# Swapping side chains on a minibinder for a HEAT repeat protein

The target is a HEAT repeat domain-containing protein from Gammaproteobacteria, or possibly one domain of it. Its site spans several helices and loops, mixing charged and nonpolar side chains.

Target sequence: MLKAMYKIFDNCISDFIYEREASDYWYDCAILESTKILKQFNDNDWLLLLSNLKDKSIFWKKRLIECLGDLHNKYELEVILEIIDTSDEDLFVSCVDSLRLLDLTSLNNLQKEKLLLKSQVCLKKASSPVKLVLEEIMKKLM

Starting binder, 63 residues: DFERRARELLELIEVIEEAFFAASESGSSSSSRSISRATFRLYRQAVQRLYRLYEENGVFPPR

The two are predicted to dock like this:
Amino acid sequence: MLKAMYKIFDNCISDFIYEREASDYWYDCAILESTKILKQFNDNDWLLLLSNLKDKSIFWKKRLIECLGDLHNKYELEVILEIIDTSDEDLFVSCVDSLRLLDLTSLNNLQKEKLLLKSQVCLKKASSPVKLVLEEIMKKLM
Amino acid sequence: DFERRARELLELIEVIEEAFFAASESGSSSSSRSISRATFRLYRQAVQRLYRLYEENGVFPPR
């Protein structure tokens, strides 16, 4: 019985979800492996991922978000939108960072307004690099 | 839309590198820790995203 690619992805990133900061090995190596697994997801794998998201830790979601932005599929935006409604500011910034790489023309006005308001709040205390990321997404949402 | 995405990633990298430089210039070794963990994560992520973008488009990134 073939293993679902979702389970392979989940197993692959499981070593990188116990700390607030990902290791150098994650950014140098494992993120590439994890992203390649995501590129092999079929529709069922994405639906499994989406159905399990609410049960995942903030760190699991951060590792996933870091793999998104360049897969060229319709599920990336949907996944990010499911996660971006968070009270964790670091996760929100990570979501915005990935989101600014995507085509946002499909967002409705309610989604855009919500994102603009959260970005404006976060912008008040943002460092220069975080400010740039927030300002770029706000421009794209106009 | 390779060029726009590359430009956006390079701009972020440059802003972060300027922040690293400013922290180094202002002090002794302890000032390098003034760069936030969020900023460091954005840097590592931007570099990795740029690598993936260039690889996908068959281009060697600048060194």
């Amino acid at each position: 019985m073939l293993k679902a690619m979702y389970k392979i992805f989940d197993n692959c990133i499981s070593d990188f979800i116990y700390e607030r900061e990902a290791s150098d090995y994650w950014y140098d190596c494992a993120i590439l492996e994890s992203t390649k697994i995501l590129k092999q997801f079929n529709d069922n794998d994405w639906l499994l991922l989406l159905s399990n998201l609410k049960d995942k830790s903030i760190f699991w979601k951060k590792r996933l978000i870091e793999c998104l932005g360049d897969l060229h599929n319709k599920y990336e935006l949907e996944v990010i939108l499911e996660i971006i409604d968070t009270s964790d500011e670091d996760l929100f910034v990570s979501c915005v960072d990935s989101l600014r790489l995507l085509d946002l023309t499909s967002l409705n006005n309610l989604q855009k307004e919500k994102l603009l308001l959260k970005s404006q709040v976060c912008l008040k205390k943002a460092s220069s690099p975080v400010k740039l990321v927030l300002e770029e997404i706000m421009k794209k949402l106009m | 839309d390779f060029e726009r995405r590359a430009r956006e990633l390079l701009e972020l990298i440059e802003v972060i590198e300027e922040a690293f430089f400013a922290a180094s210039e202002s002090g002794s070794s302890s000032s390098s820790r003034s760069i936030s963990r969020a900023t460091f994560r954005l840097y590592r992520q931007a570099v990795q995203r740029l690598y993936r973008l260039y690889e996908e488009n068959g281009v060697f990134p600048p060194r």

Nothing here was tested at the bench: all structures and effects on binding are computed. Each variant is made from, and compared with, the running best.

## Variant 1

Does the Ala19 to His variant still hold onto the target as well as before?

Prediction: Yes, about as well. In the binder's first helix, Ala19 has no steady contact, while histidine reaches target Pro129. Binder Leu12 loses that proline and Glu11 loses target Leu132, perhaps cancelling the gain. The starting design stays.

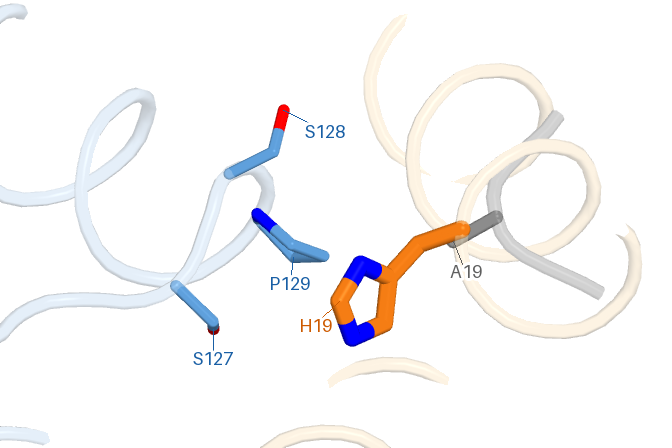
Ala19 to His near target Ser127, Ser128 and Pro129, with the old side chain gray, the new one orange and target residues blue. Dashes in these pictures mark polar contacts in a single prediction; the description keeps to bonds found in a majority of the models.

## Variant 2

Can I order Glu8 to Trp with Arg41 to Tyr without worrying about losing binding?

Prediction: No, binding likely drops. Binder Glu8, in the first helix, pairs with target Lys140, and Arg41, in the second, with target Asp90. Bulky aromatics replace both charges, but the variant cannot be placed reliably, and neither swap can be singled out. Both are discarded.

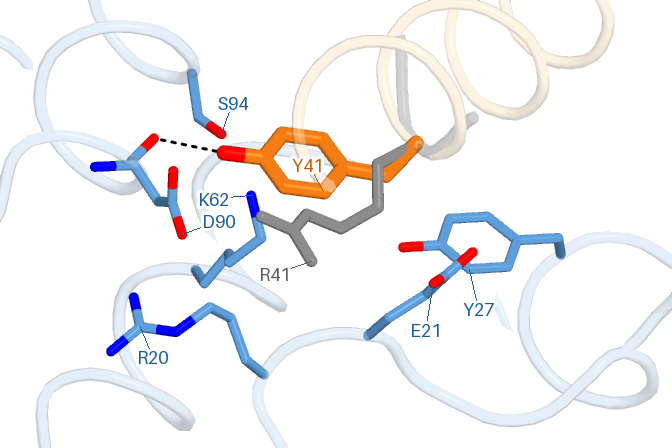
Arg41 to Tyr among target Tyr27, Lys62 and Asp90.

## Variant 3

Would you keep the Ser36 to Glu, Arg37 to Pro variant or drop it?

Prediction: Either way; binding hardly shifts. In the second helix, Glu36 grazes target Ser127, where serine had no steady partner. Pro37 still touches target Glu21 but gives up arginine's salt bridge to it, which therefore seems dispensable. The running best is unchanged.

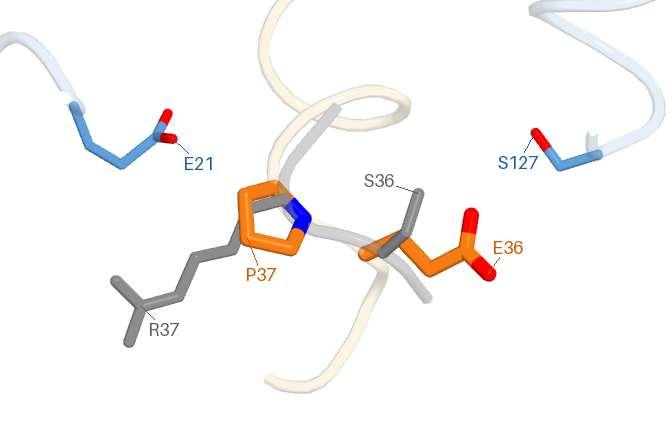
Ser36 to Glu and Arg37 to Pro beside target Glu21 and Ser127.

## Variant 4

Is Arg37 to Gln with Arg52 to Leu likely to strengthen binding?

Prediction: No, it probably weakens it, and the docking becomes uncertain. Binder Arg52, late in the second helix, pairs with target Asp70 and hydrogen-bonds to the target's Glu66 backbone; leucine's side chain can do neither. Since position 37 has just tolerated losing its charge, Arg52 is the likelier cause, though unproven. Neither swap stays.

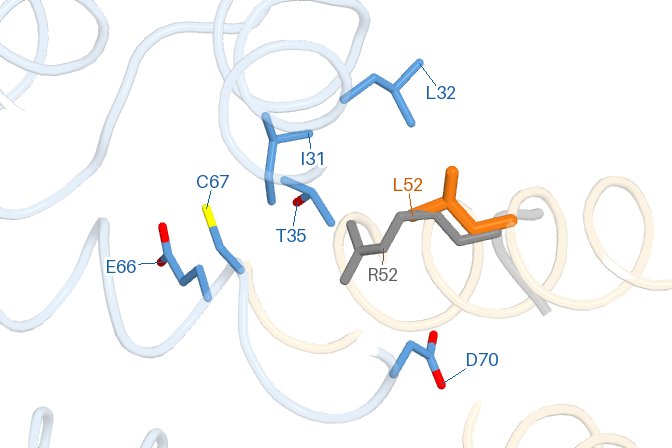
Arg52 to Leu near target Leu32, Glu66 and Asp70.

## Variant 5

Is Ser26 to Ala likely to be harmful to binding?

Prediction: No, likely neutral. Neither side chain makes steady contact from this first-helix position, so little is probably at stake. The swap is not adopted.

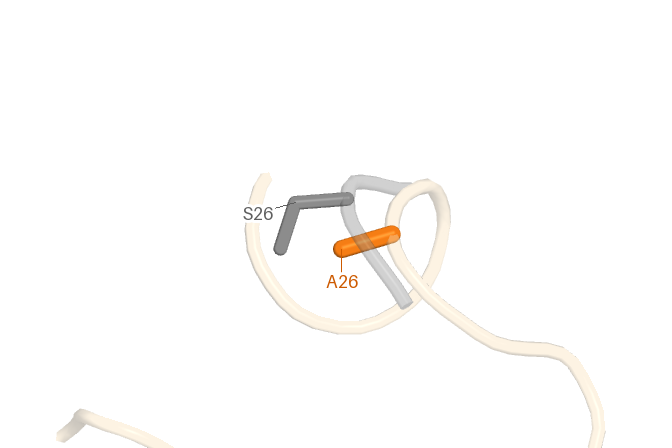
Ser26 to Ala, with no target residue close enough to draw.

## Variant 6

With Phe40 to Met and Gln45 to Arg, does the binder hold on as well as before?

Prediction: Yes, about as well. Both sit in the second helix, where position 40 stays off the target. Gln45 hydrogen-bonds to the target's Glu66 backbone; arginine instead bonds to target Ile65, Ser94 and Ser98 and pairs with Asp97. Binder Leu42 slips off target Val93, possibly offsetting this. The starting design remains.

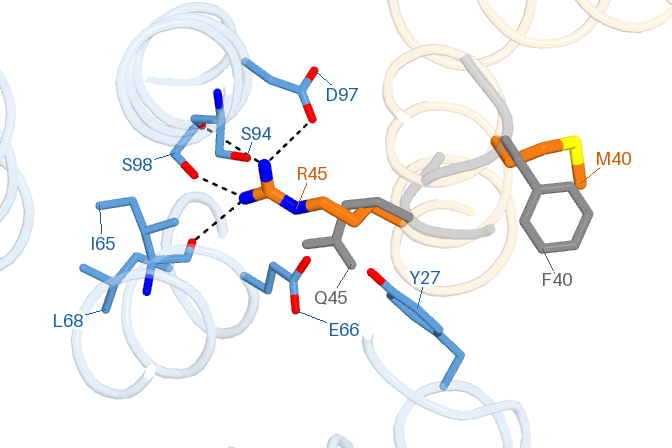
Gln45 to Arg and Phe40 to Met, with target Glu66, Ser94, Asp97 and Ser98.

## Variant 7

Can I safely order Ala38 to Arg with Arg41 to Asn?

Prediction: No, binding likely drops, and no dependable complex emerges. In the second helix, Ala38 just brushes target Asp90, the salt-bridge partner of binder Arg41. A long side chain at 38 may crowd the interface, but the two swaps cannot be separated. Both are set aside.

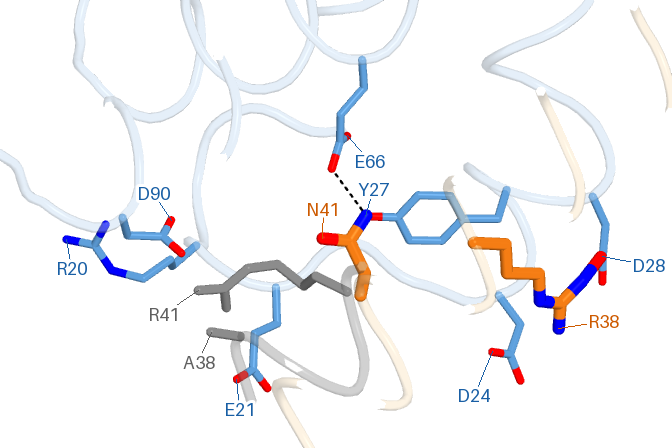
Ala38 to Arg and Arg41 to Asn near target Tyr27, Glu66 and Asp90.

## Variant 8

Would you keep or drop a variant combining Ala19 to His and Ser36 to Glu?

Prediction: Keep it; binding improves. His19 again meets target Pro129, while Glu36, like serine, has no steady partner. Binder Ile35 now rests on target Ser127 and Ala38 on target Val93, suggesting closer seating. Both swaps appeared in neutral variants, so neither earns sole credit. This becomes the running best.

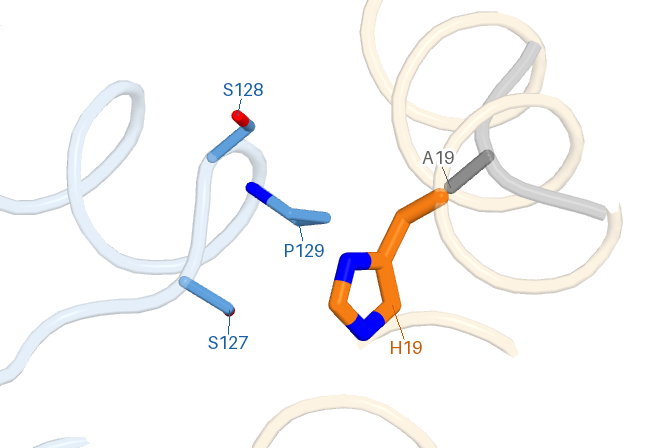
Ala19 to His beside target Ser127, Ser128 and Pro129.

## Variant 9

Is Arg44 to Tyr likely to strengthen binding?

Prediction: No, it probably weakens it greatly, leaving no trustworthy binding position. Midway along the second helix, Arg44 lies against target Tyr27 and pairs with target Asp24 and Asp28. Tyrosine is uncharged, so this lone swap suggests that the acidic patch needs a positive partner. Arg44 stays.

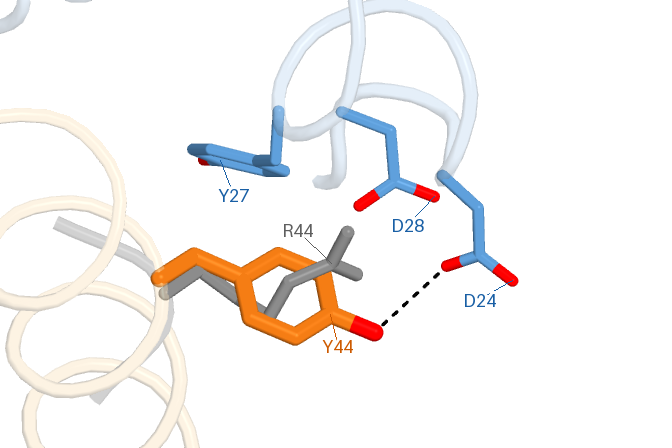
Arg44 to Tyr facing target Asp24, Tyr27 and Asp28.

## Variant 10

Is Val15 to Leu with Arg49 to Trp likely to harm binding?

Prediction: Yes, likely very harmful, with the binder's placement in doubt. First-helix Val15 lies on target Pro129 and Leu132. Second-helix Arg49 pairs with target Asp97 and hydrogen-bonds to target Leu68 and Ser98. Tryptophan probably suits that polar network poorly, though leucine may share the blame. Neither is kept.

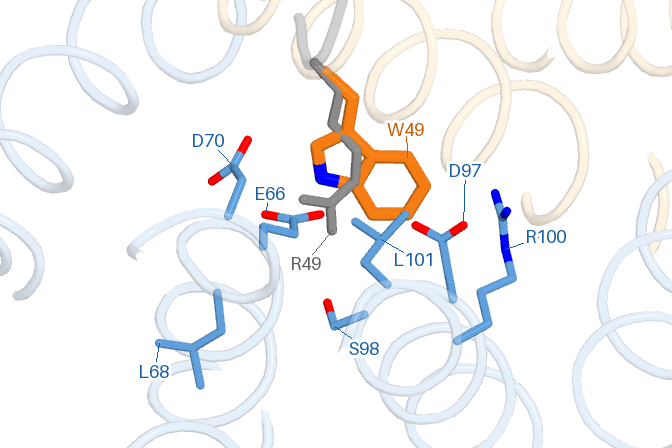
Arg49 to Trp, laid onto the earlier design's pose, near target Leu68, Asp97, Ser98 and Leu101.

## Variant 11

Does the Arg41 to Ile variant still grip the target as well as before?

Prediction: Yes, and even better. Arg41 pairs with target Glu66 and Asp90 but also sits near the target's positive Lys62 and Arg63. Isoleucine only skims target Tyr27, Glu66 and Ser94, and binder Arg37 takes over Asp90. Relieved repulsion may help, although the earlier losses with neutral tyrosine and asparagine, each alongside another swap, caution against generalizing. Ile41 joins the running best.

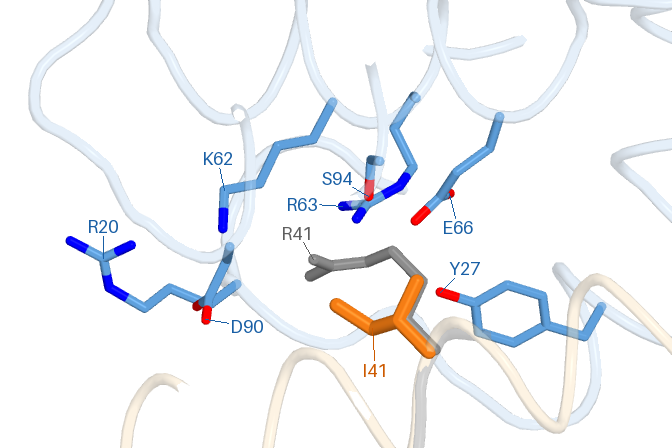
Arg41 to Ile among target Lys62, Arg63, Glu66 and Asp90.

## Variant 12

Can I order Val15 to Gln with Ile16 to Val without risking binding?

Prediction: Yes, binding should hold steady. Both first-helix positions keep touching target Pro129, and position 15 also keeps target Leu132. This patch seems to accept some variation in size and polarity. The running best is unchanged.

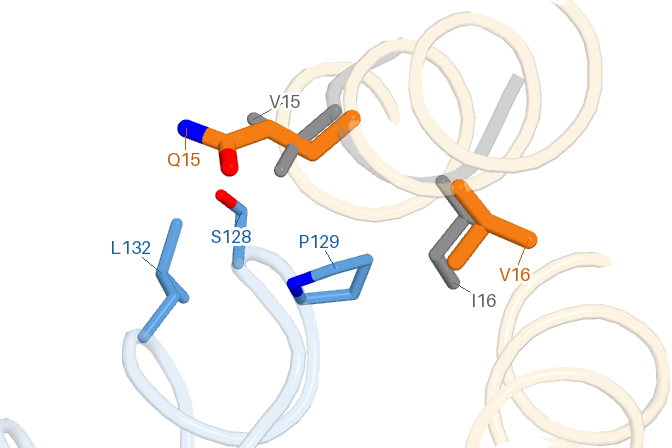
Val15 to Gln and Ile16 to Val over target Ser128, Pro129 and Leu132.

## Variant 13

Would you keep Arg37 to Pro on its own, or drop it?

Prediction: Drop it; binding suffers badly. Proline loses the salt bridge to target Asp90 and only grazes target Glu21, while binder Ser34 and Ile35 lose contacts too. The same swap was tolerated in variant 3, probably because binder Arg41 still served Asp90 there. Arg37 stays.

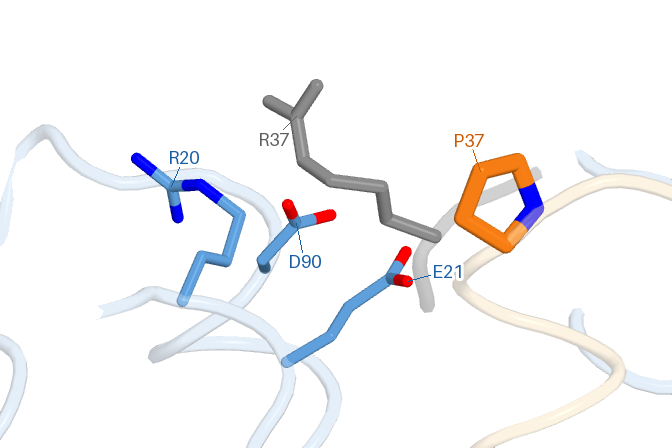
Arg37 to Pro near target Arg20, Glu21 and Asp90.

## Variant 14

Is Ile41 to Met with Tyr51 to His likely to strengthen binding?

Prediction: No, it probably weakens it. Methionine reaches target Glu21 and Lys62, charged partners for a nonpolar chain. Further along the second helix, histidine loses tyrosine's contact with target Leu32. That contact also vanished harmlessly in variant 12, so the cause is unclear. Both swaps are discarded.

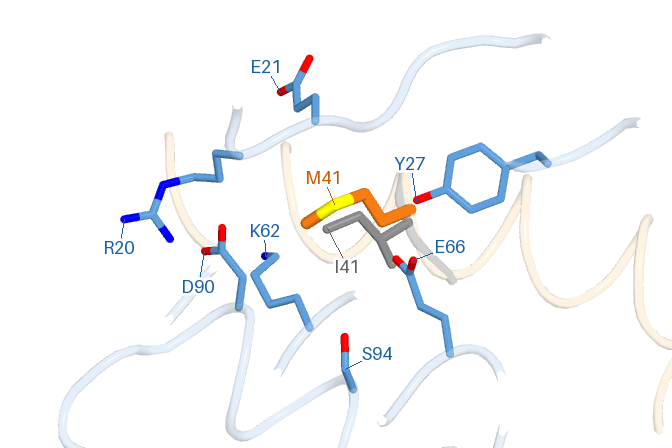
Ile41 to Met near target Glu21, Lys62 and Glu66.

## Variant 15

Is Ile35 to Leu with Leu42 to Tyr likely to be harmful?

Prediction: Yes, likely very harmful. In the second helix, Leu42 nestles against target Val93, Val130 and Val133; tyrosine ends up barely reaching target Tyr27 and Asp28 as the binder shifts. Position 35 loses target Ala126 and Ser127. Tyrosine may be too large for the valine cluster, though neither swap is isolated. Neither stays.

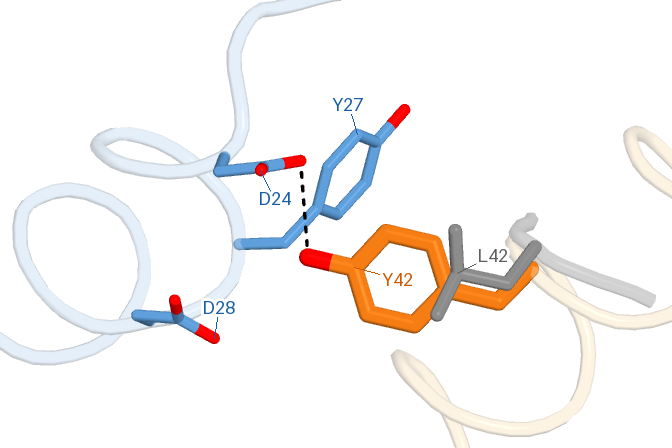
Leu42 to Tyr, with the old binder laid onto the new pose, near target Asp24, Tyr27 and Asp28.

## Variant 16

With Ala38 to Leu and Glu56 to Lys, does the binder hold on as well as before?

Prediction: No, it holds on far less well. Leucine keeps alanine's contacts and adds target Val130, but binder Ser34 and Ile35 lose theirs, as if wedged away. Late in the same helix, Lys56 trades glutamate's salt bridge with target Lys39 for a hydrogen bond to target His72. Either could be responsible, and both are dropped.

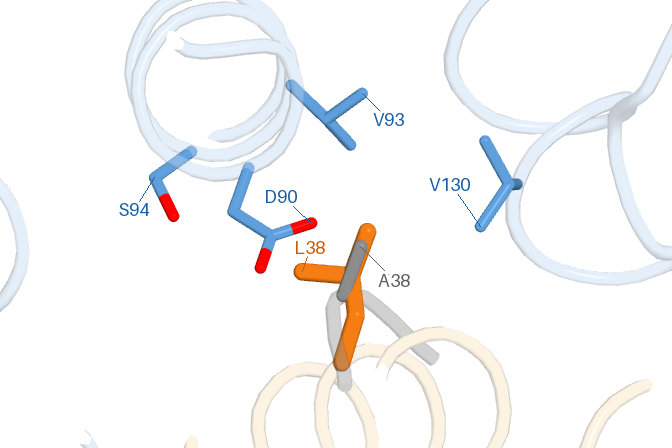
Ala38 to Leu against target Asp90, Val93 and Val130.

## Variant 17

Can I order Ile16 to Val with Gln45 to Arg without worrying about binding?

Prediction: Yes, binding should improve. Val16 keeps isoleucine's contact with target Pro129. Arg45 replaces glutamine's backbone bond to target Glu66 with bonds to the target's Ile65, Leu68 and Ser94 backbones and to Ser98, plus a salt bridge to Asp97. That network is a plausible cause, but each swap previously appeared in a neutral pair. Both are carried forward.

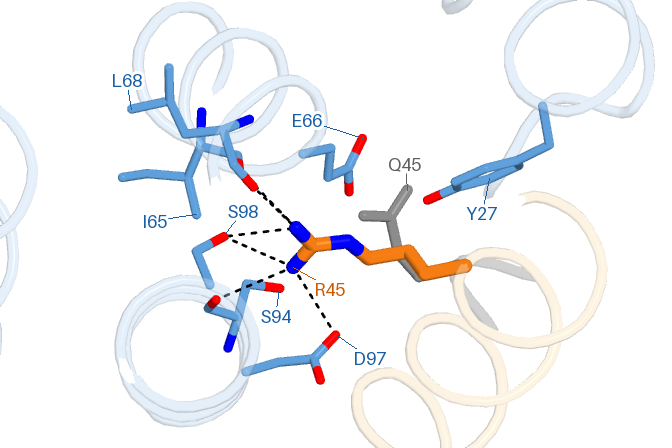
Gln45 to Arg among target Ile65, Leu68, Ser94, Asp97 and Ser98.

## What the predictions favor

The best design overall is variant 17, carrying Val16, His19, Glu36, Ile41 and Arg45. It is predicted to bind far better than the start, with a confidently modelled interface.

Final binder: DFERRARELLELIEVVEEHFFAASESGSSSSSRSIERATFILYRRAVQRLYRLYEENGVFPPR

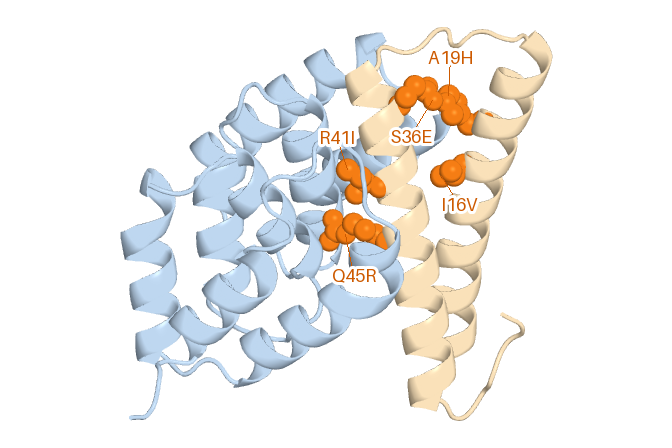
The final complex, with the target pale blue, the binder pale orange and side chains that differ from the start as orange spheres.

The predictions favor positive side chains along the binder's second helix, facing the target's aspartates: Arg44 for Asp24 and Asp28, Arg45 and Arg49 for Asp97, Arg52 for Asp70, and Arg37 for Asp90. Arg44, and Arg37 once Arg41 is gone, have the clearest support. At binder position 41, near target Lys62 and Arg63, isoleucine is preferred to arginine.

They also favor close packing, with binder Leu42 in the target's valine cluster, Ile35 on its Ala126 and Ser127 loop, and Leu12, Val15, Val16 and His19 around its Pro129. Avoid stripping charge from those arginines and, more tentatively, adding bulk at binder positions 38 and 42.